Side-chain recognition between a minibinder and PRTRC system protein C

The target is PRTRC system protein C from Tetragenococcus, possibly a single domain of it: MTKLKYGETTLPVGDNVTEEDGKASLARICPELSNATSEVTYEDGEKVIEFKVQSGTKGAGRIVARYNGEDLTLPEGTTAEDAKKSLSVVYPELANASIPEGELIDGDIIYNFKVQSGTKGIIA

The starting design is a minibinder of 63 residues: PSPLRKVLLKYAARLLDYKLAGIDFDKSDFDEVRRDLEKVGSPREVKKAMAHFVFVYNSFKAQ

In silico complex, binder last:
């Protein structure tokens, strides 16, 4: 058994989890981990992969997917198509939404999704 | 991290474990995620967190 550690959070995972896979998975939730360093230690014979966020500088161009007053912050490199796909599972009206043009605000790229007329907002 | 993020991290780790075991998340697994989120978040926060988790899941499966 291997453990992923980030701050006070420890997550048990299987022994085949790499530092790269662990970081990528957690960074989808905590974008600050995209630039984290990782270190392997052993505690009582168990492998521990600890991620440490670097102070001061984060990757520019974080992705914010915005819809209906809700913001989802995703790591740099996330495509707007992936964000739409994820939101569409929860907001089915977005399935046919256009990909909006990204707006650069304070180093972040904001995609403000809107429902297309004539696809969803007509009839229940 | 917030309570909602802790739930999401828990299930992201489970996704990694399931991949290694050759097991995919099914509907009951997603229902479990939603239930745990509901314990710590409003309905609006739960919807947002579920969308975030689906992003993680889809990114993971695309490999």
């Amino acid at each position: 058994m291997t453990k992923l550690k980030y701050g006070e959070t420890t997550l048990p995972v299987g022994d085949n989890v790499t530092e790269e896979d662990g970081k990528a998975s957690l960074a989808r939730i905590c974008p600050e981990l995209s630039n984290a360093t990782s270190e392997v230690t052993y505690e009582d014979g168990e492998k521990v992969i600890e991620f440490k966020v670097q102070s001061g500088t984060k990757g520019a161009g974080r992705i914010v997917a915005r819809y209906n007053g809700e913001d989802l912050t995703l790591p740099e490199g996330t495509t707007a198509e992936d964000a739409k796909k994820s939101l569409s599972v929860v907001y089915p009206e977005l399935a046919n939404a256009s990909i909006p043009e990204g707006e650069l605000i304070d180093g972040d790229i904001i995609y403000n999704f809107k429902v297309q007329s004539g696809t969803k907002g007509i009839i229940a | 991290p917030s309570p909602l993020r802790k739930v999401l991290l828990k299930y992201a780790a489970r996704l990694l474990d399931y991949k290694l075991a050759g097991i995919d998340f099914d509907k009951s697994d997603f229902d479990e995620v939603r239930r745990d989120l509901e314990k710590v978040g409003s309905p609006r926060e739960v919807k947002k967190a579920m969308a975030h988790f689906v992003f993680v899941y889809n990114s993971f499966k695309a490999q």

Two binder helices cover the site. Helix 1 lies against the target strand bearing Leu11 and Val13, the loop that follows it, and the helix bearing Ser25, Arg28 and Ile29. Helix 3 meets that same target helix, along with the stretch from Glu70 to Thr78 and the region from Lys85 to Tyr91. All structures and binding outcomes here are computed, not measured. Each trial alters the current lead, initially the starting design, and is judged against it.

The first trial is L9S. Binder Leu9, in helix 1, nestles among target Leu11, Leu26, Ile29 and Cys30. For this variant, we'd expect weaker binding than the current lead's. No reliable bound structure emerges, but a small, polar serine probably cannot fill a greasy hollow that suits leucine.

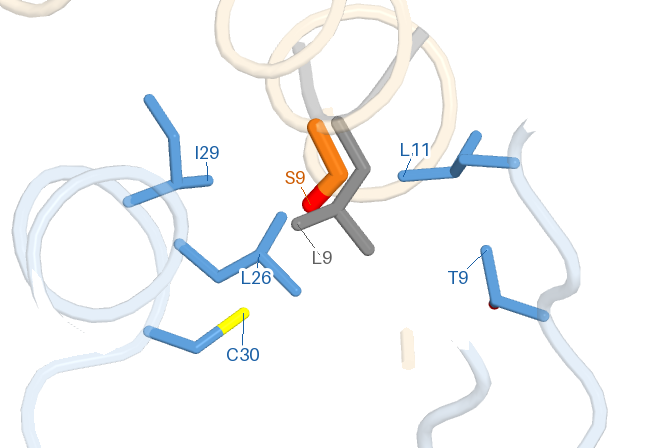
L9S, with the old side chain in gray, the new one in orange, and target Thr9, Leu11, Leu26, Ile29 and Cys30 in blue. Only one of the repeated predictions is pictured each time, with dashes for its possible hydrogen bonds; the description keeps to bonds found in a majority of the models.

D17G/L20S alters two positions farther along helix 1. Binder Asp17 touches target Val13 and hydrogen-bonds to the backbone of Gly14, while binder Leu20 rests on target Asn16. With both installed, the design is predicted to be an inferior binder. Its placement is uncertain. Glycine cannot make the side-chain hydrogen bond and serine offers less surface, so either could be responsible.

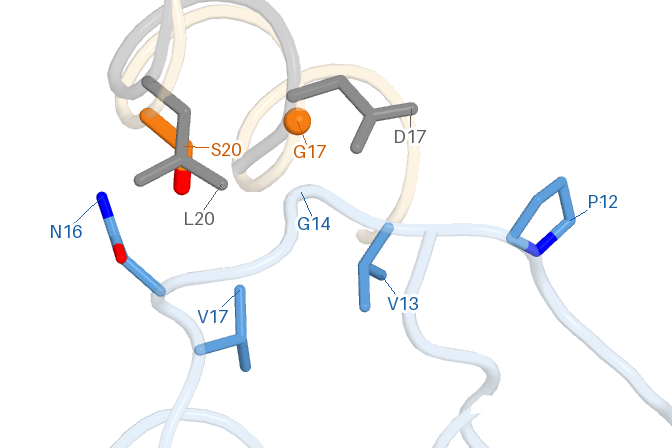
D17G/L20S near target Val13, Gly14 and Asn16.

A51L/F55R moves to helix 3. Binder Ala51 sits against target Leu87 and Val90. Binder Phe55 lies among target Arg28, Leu74, Pro75 and Thr78, with a backbone hydrogen bond to Ser86. Modelled binding is impaired, and no dependable complex results. Leucine may crowd the alanine's space, or arginine may suffer in a largely nonpolar pocket beside another positive charge.

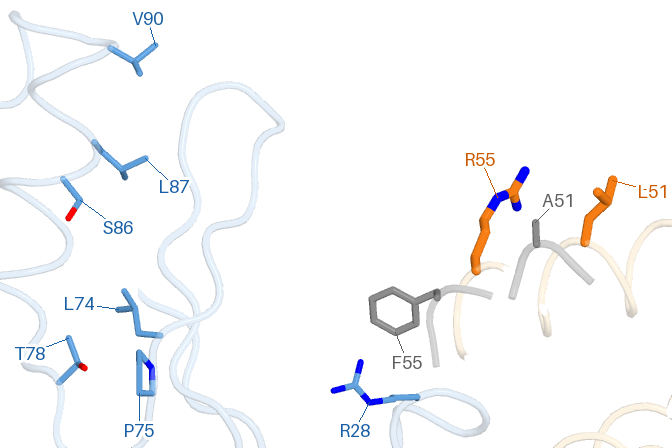
A51L/F55R with target Arg28, Leu74, Pro75, Leu87 and Val90.

L20S/A51E replaces the binder leucine on target Asn16 and the alanine on target Leu87 and Val90. The pair leaves the predicted hold looser, with no settled binding position. Burying a carboxylate against hydrocarbon is a plausible cost, though the serine may contribute.

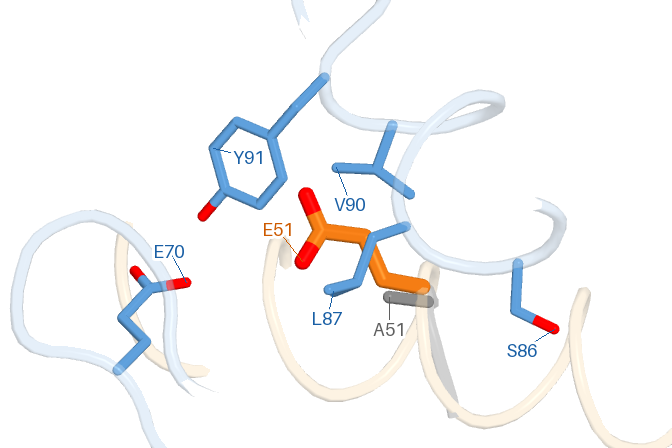
A51E, laid onto the earlier design's pose, near target Leu87, Val90 and Tyr91.

A13G removes the methyl group that binder Ala13 presses against target Leu11. Bearing this substitution, the binder is expected to bind far less strongly, and it cannot be placed with confidence. Glycine both gives up that contact and tends to destabilize helices, which may explain so large an effect from so small a change.

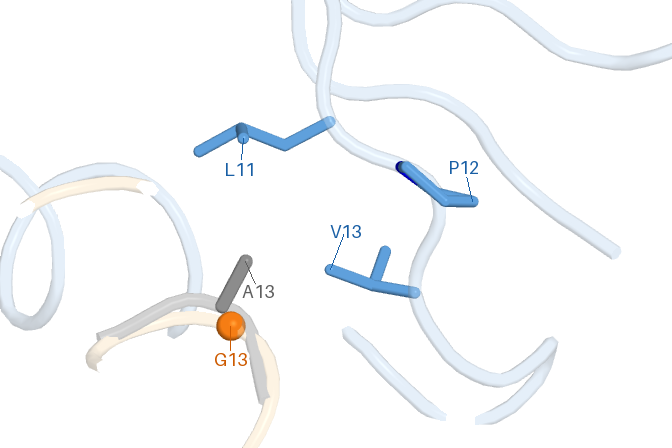
A13G beside target Leu11, Pro12 and Val13.

L20A/F55G trims the binder leucine on target Asn16 and deletes the ring lying against target Leu74 and Pro75. We'd expect this variant to bind more weakly than the current lead. The model offers no trustworthy pose. An emptied pocket and a glycine within helix 3 are likely liabilities, but they cannot be separated from the shortened residue 20.

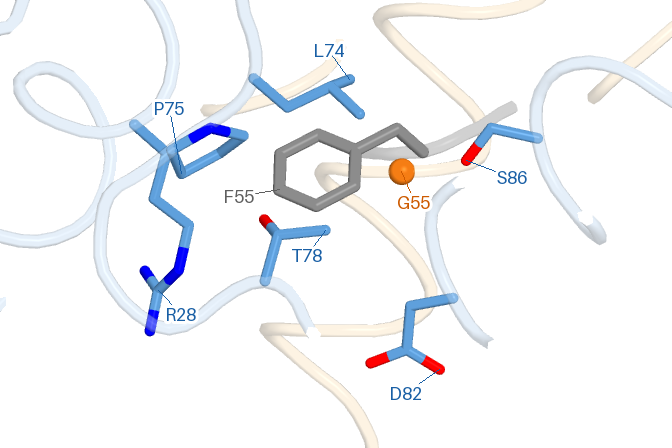
L20A/F55G at position 55, among target Arg28, Leu74, Pro75 and Thr78.

L20A/A51M again changes the binder's contacts with target Asn16 and with Leu87 and Val90. It is predicted to give an inferior binder, once more without a clear bound arrangement. Leucine, glutamate and methionine at position 51 have all accompanied setbacks, which suggests limited room, although none was tried alone.

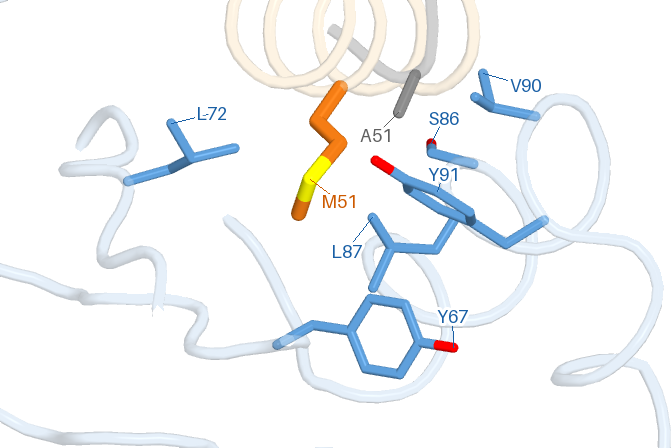
A51M near target Leu72, Leu87, Val90 and Tyr91.

K6E/L20K changes both ends of helix 1. Binder Lys6 forms a salt bridge with target Glu8, and binder Leu20 leans on target Asn16. Predicted binding is greatly improved, and the variant becomes the current lead. Glu6 gives up the salt bridge but touches and hydrogen-bonds to target Thr9. Lys20 keeps the Asn16 contact and adds a salt bridge to target Asp21. Lysine plausibly suits this spot because its hydrocarbon stem can pack as leucine did while its tip reaches the acid. How the gain divides between the two substitutions is unknown.

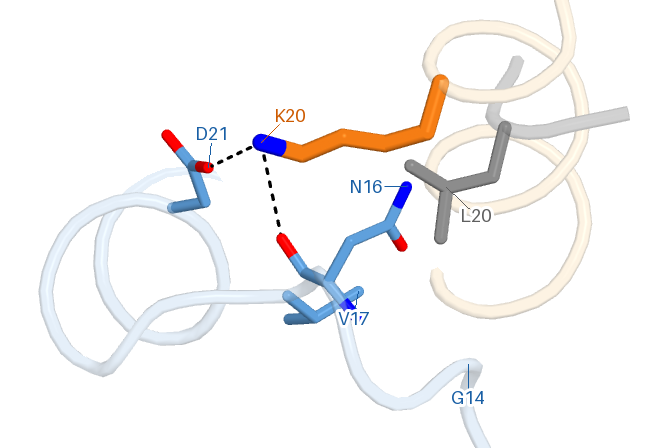
L20K with target Asn16, Val17 and Asp21.

E6F replaces the binder glutamate that touches and hydrogen-bonds to target Thr9. It leaves the computed hold looser than the current lead's. The ring still meets Thr9 but has no group to pair with its hydroxyl, so the polar interaction appears to matter more than bulk.

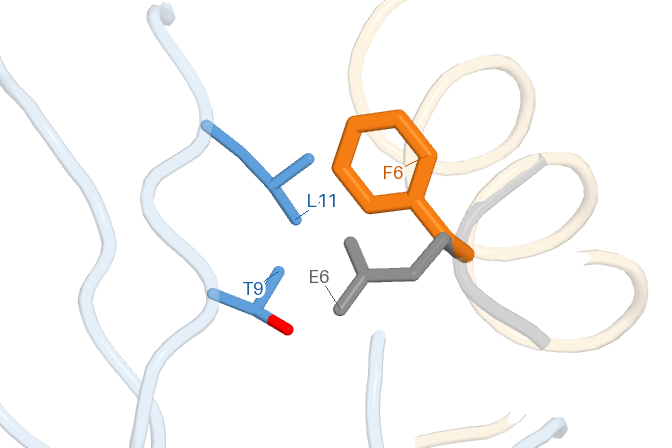
E6F beside target Thr9 and Leu11.

V54N alters a helix 3 residue that rests on target Ser86 and Val89. With asparagine there, the binder is expected to bind less strongly. Asn54 retains only the Val89 contact, and binder Lys48 loses the salt bridge it makes to target Glu70 in the current lead. An amide is probably a poorer match for this patch, and the distant loss hints that the helix shifts.

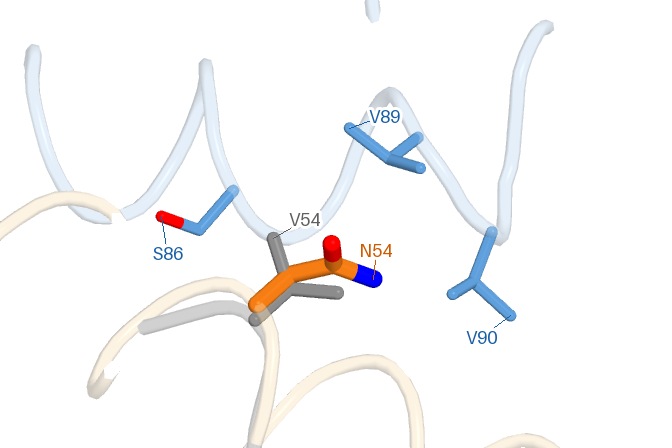
V54N with target Ser86, Val89 and Val90.

L16M concerns binder Leu16, which in the current lead contacts target Val17 and Asp21. We'd expect much weaker binding from this variant. Methionine keeps both neighbors and also reaches target Val13, Gly22 and Ser25. Across the interface, however, binder Lys48 loses its salt bridge to target Glu70, and binder Ala51 parts from target Val90. The longer side chain may disturb the seating of the whole binder, so that extra local contact makes for a worse fit.

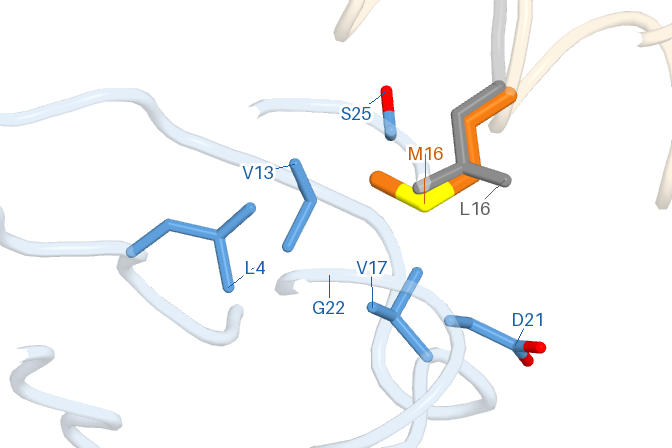
L16M among target Val13, Val17, Asp21, Gly22 and Ser25.

K48R/F55Y makes two conservative substitutions in helix 3. Binder Lys48 pairs with target Glu70 and hydrogen-bonds to the backbone of Asp71, and Phe55 occupies the pocket of target Arg28, Leu74, Pro75 and Thr78. With both installed, the design is modelled as an inferior binder. Arg48 keeps the salt bridge but loses the backbone bond. Tyr55 keeps its neighbors and adds a hydrogen bond to target Thr78 and a backbone one to Ser86. The lost bond or the cost of burying a hydroxyl might outweigh these gains, but the contacts give no clear answer.

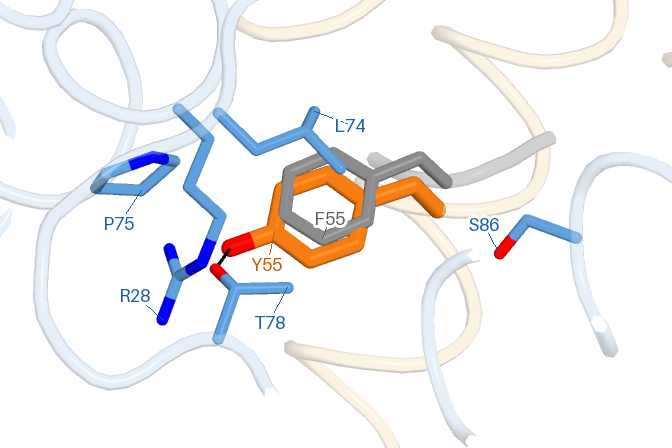
F55Y with target Arg28, Leu74, Pro75, Thr78 and Ser86.

L16A/R44W changes the binder leucine on target Val17 and Asp21, together with binder Arg44, which forms a salt bridge with target Glu70. Predicted binding is severely impaired, and no credible pose remains. Lost packing on helix 1 and lost charge pairing on helix 3 could each contribute.

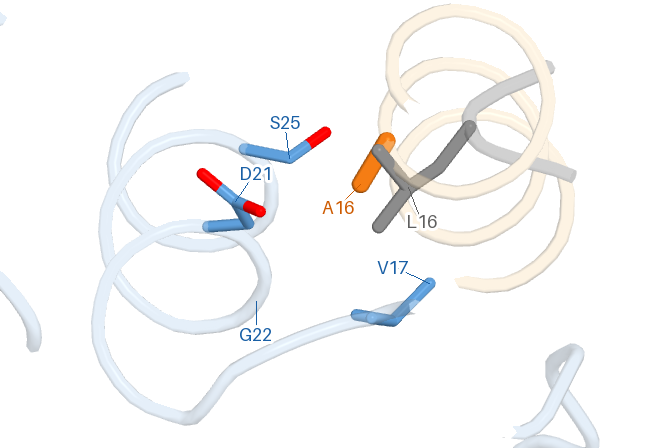
L16A near target Val17, Asp21, Gly22 and Ser25.

D17N replaces the binder aspartate that touches target Val13 and bonds to the Gly14 backbone. It leaves the predicted hold about as it was, and the current lead stays. Asn17 keeps both contacts and adds a hydrogen bond to the backbone of target Pro12. An amide can donate to a carbonyl where a carboxylate cannot, but the extra bond brings no evident gain here.

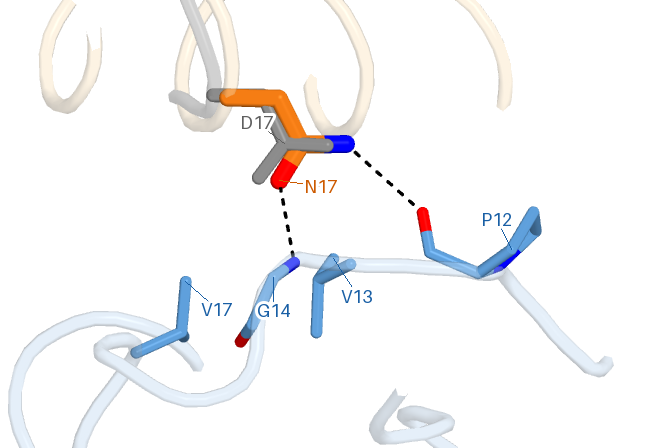
D17N beside target Pro12, Val13 and Gly14.

K48H exchanges the binder lysine that engages target Glu70 and the Asp71 backbone. Bearing histidine, the binder is expected to bind far less strongly. His48 keeps the backbone bond and touches target Glu70, Asp71 and Leu72, but the salt bridge disappears, and binder Phe55 loses contact with target Arg28. Being shorter and mostly uncharged, histidine is likely a poor partner for the acid.

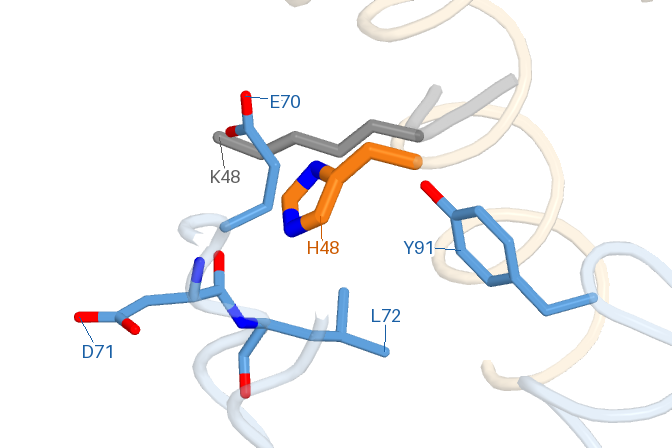
K48H with target Glu70, Asp71 and Leu72.

K47R/F55Y alters binder Lys47, which lies along target Val90 and Tyr91, and the ring in the pocket beside target Arg28. We'd expect much weaker binding than the current lead's. Arg47 keeps the same neighbors, while Tyr55 hydrogen-bonds to target Thr78 but no longer touches Arg28. Both tyrosine variants fare poorly, which casts suspicion on the hydroxyl without isolating it.

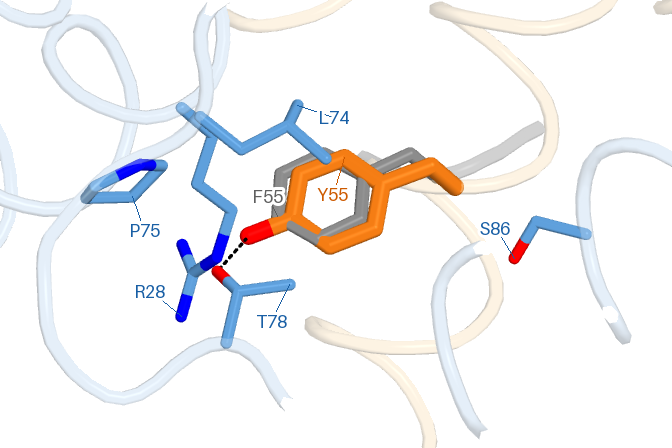
F55Y near target Arg28, Leu74, Pro75 and Thr78.

P1Q/D17N changes the binder's N-terminal proline, which has no steady target contact, and the aspartate at target Val13 and Gly14. The pair is predicted to give a superior binder and becomes the current lead. Gln1 reaches target Tyr6, and Asn17 again bonds to the backbones of target Pro12 and Gly14, while binder Ala12 loses a backbone hydrogen bond to target Ser25. Since D17N alone made little difference, the gain probably comes from the glutamine, by itself or in concert with Asn17.

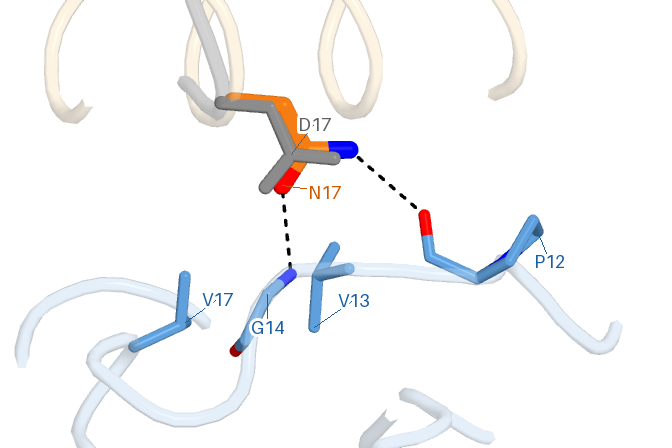
D17N with target Pro12, Val13, Gly14 and Val17.

F60E replaces a phenylalanine near the end of helix 3 that rests on target Ser25 in the current lead. Computed binding is greatly improved, and this variant is carried forward. Glu60 forms a salt bridge with target Arg28, and binder Gln63 gains a hydrogen bond to the same arginine. At this polar edge, complementing a charge appears more valuable than laying a ring on a serine.

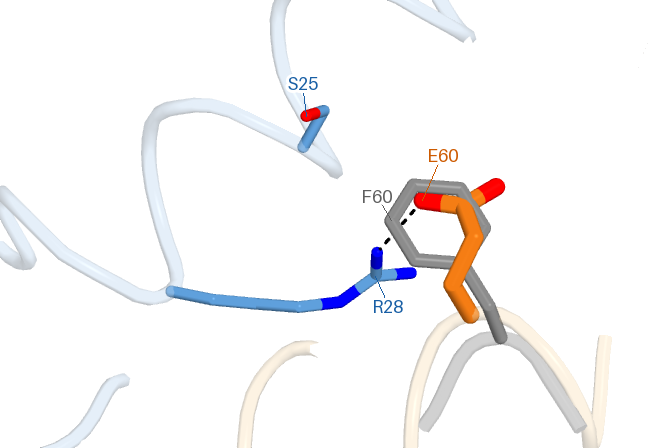
F60E with target Ser25 and Arg28.

K48R/F55V changes the binder lysine at target Glu70 and Asp71 and the ring among target Arg28, Leu74, Pro75 and Thr78. It leaves the predicted hold far looser. Arg48 preserves the lysine's interactions, whereas Val55 touches target Leu74, Pro75 and Ser86 but misses Arg28 and Thr78. Binder Ser59 and Gln63 also let go of Arg28, and binder Arg5 loses a hydrogen bond to the target Ile29 backbone, although binder Ala12 and Leu16 gain contacts around target Ser25. An underfilled pocket may let the binder shift, but a part for the arginine cannot be excluded.

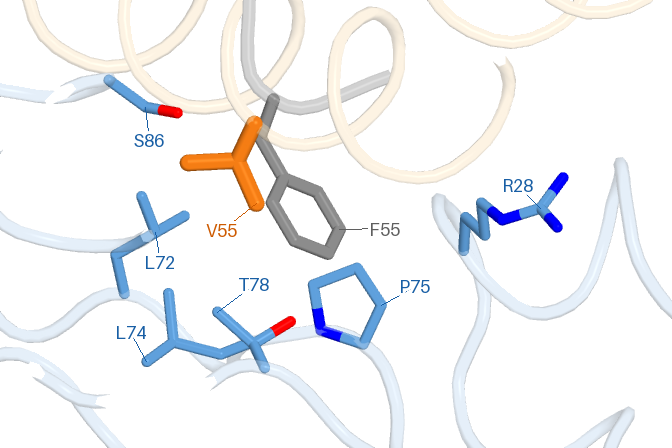
F55V among target Arg28, Leu74, Pro75, Thr78 and Ser86.

The best design overall carries P1Q/K6E/D17N/L20K/F60E. It has a confidently modelled interface and is predicted to bind far better than the starting design. Its sequence is: QSPLREVLLKYAARLLNYKKAGIDFDKSDFDEVRRDLEKVGSPREVKKAMAHFVFVYNSEKAQ

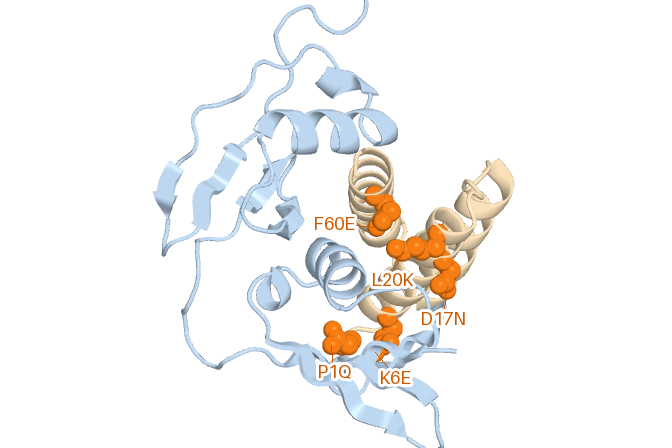
The final complex, with the target in pale blue, the binder in pale orange, and the side chains that differ from the start as orange spheres.

For this target, the predictions favor a closely fitted nonpolar center. On binder helix 1, that means leucine at 9 for the hollow around target Leu11 and Ile29, alanine at 13, and leucine at 16. On helix 3, it means valine at 54 and, on the evidence of paired substitutions only, alanine at 51 and phenylalanine at 55.

Around that center, they favor polar side chains matched to nearby target groups. The clearest cases are binder Glu60 for target Arg28, Lys48 for target Glu70, and Glu6 for target Thr9. Binder Lys20 for target Asp21 and Gln1 for target Tyr6 have support in combination, and position 17 accepts aspartate or asparagine. Binder Arg5, Arg44, Lys47 and His52 hold their contacts in the final model but were never varied alone.

The predictions disfavor glycine in the contact helices, polar groups on the nonpolar patches, and the loss of the charge at 48. They also caution against enlarging a side chain merely to touch more of the target, since added contact in one place can come with losses across the interface.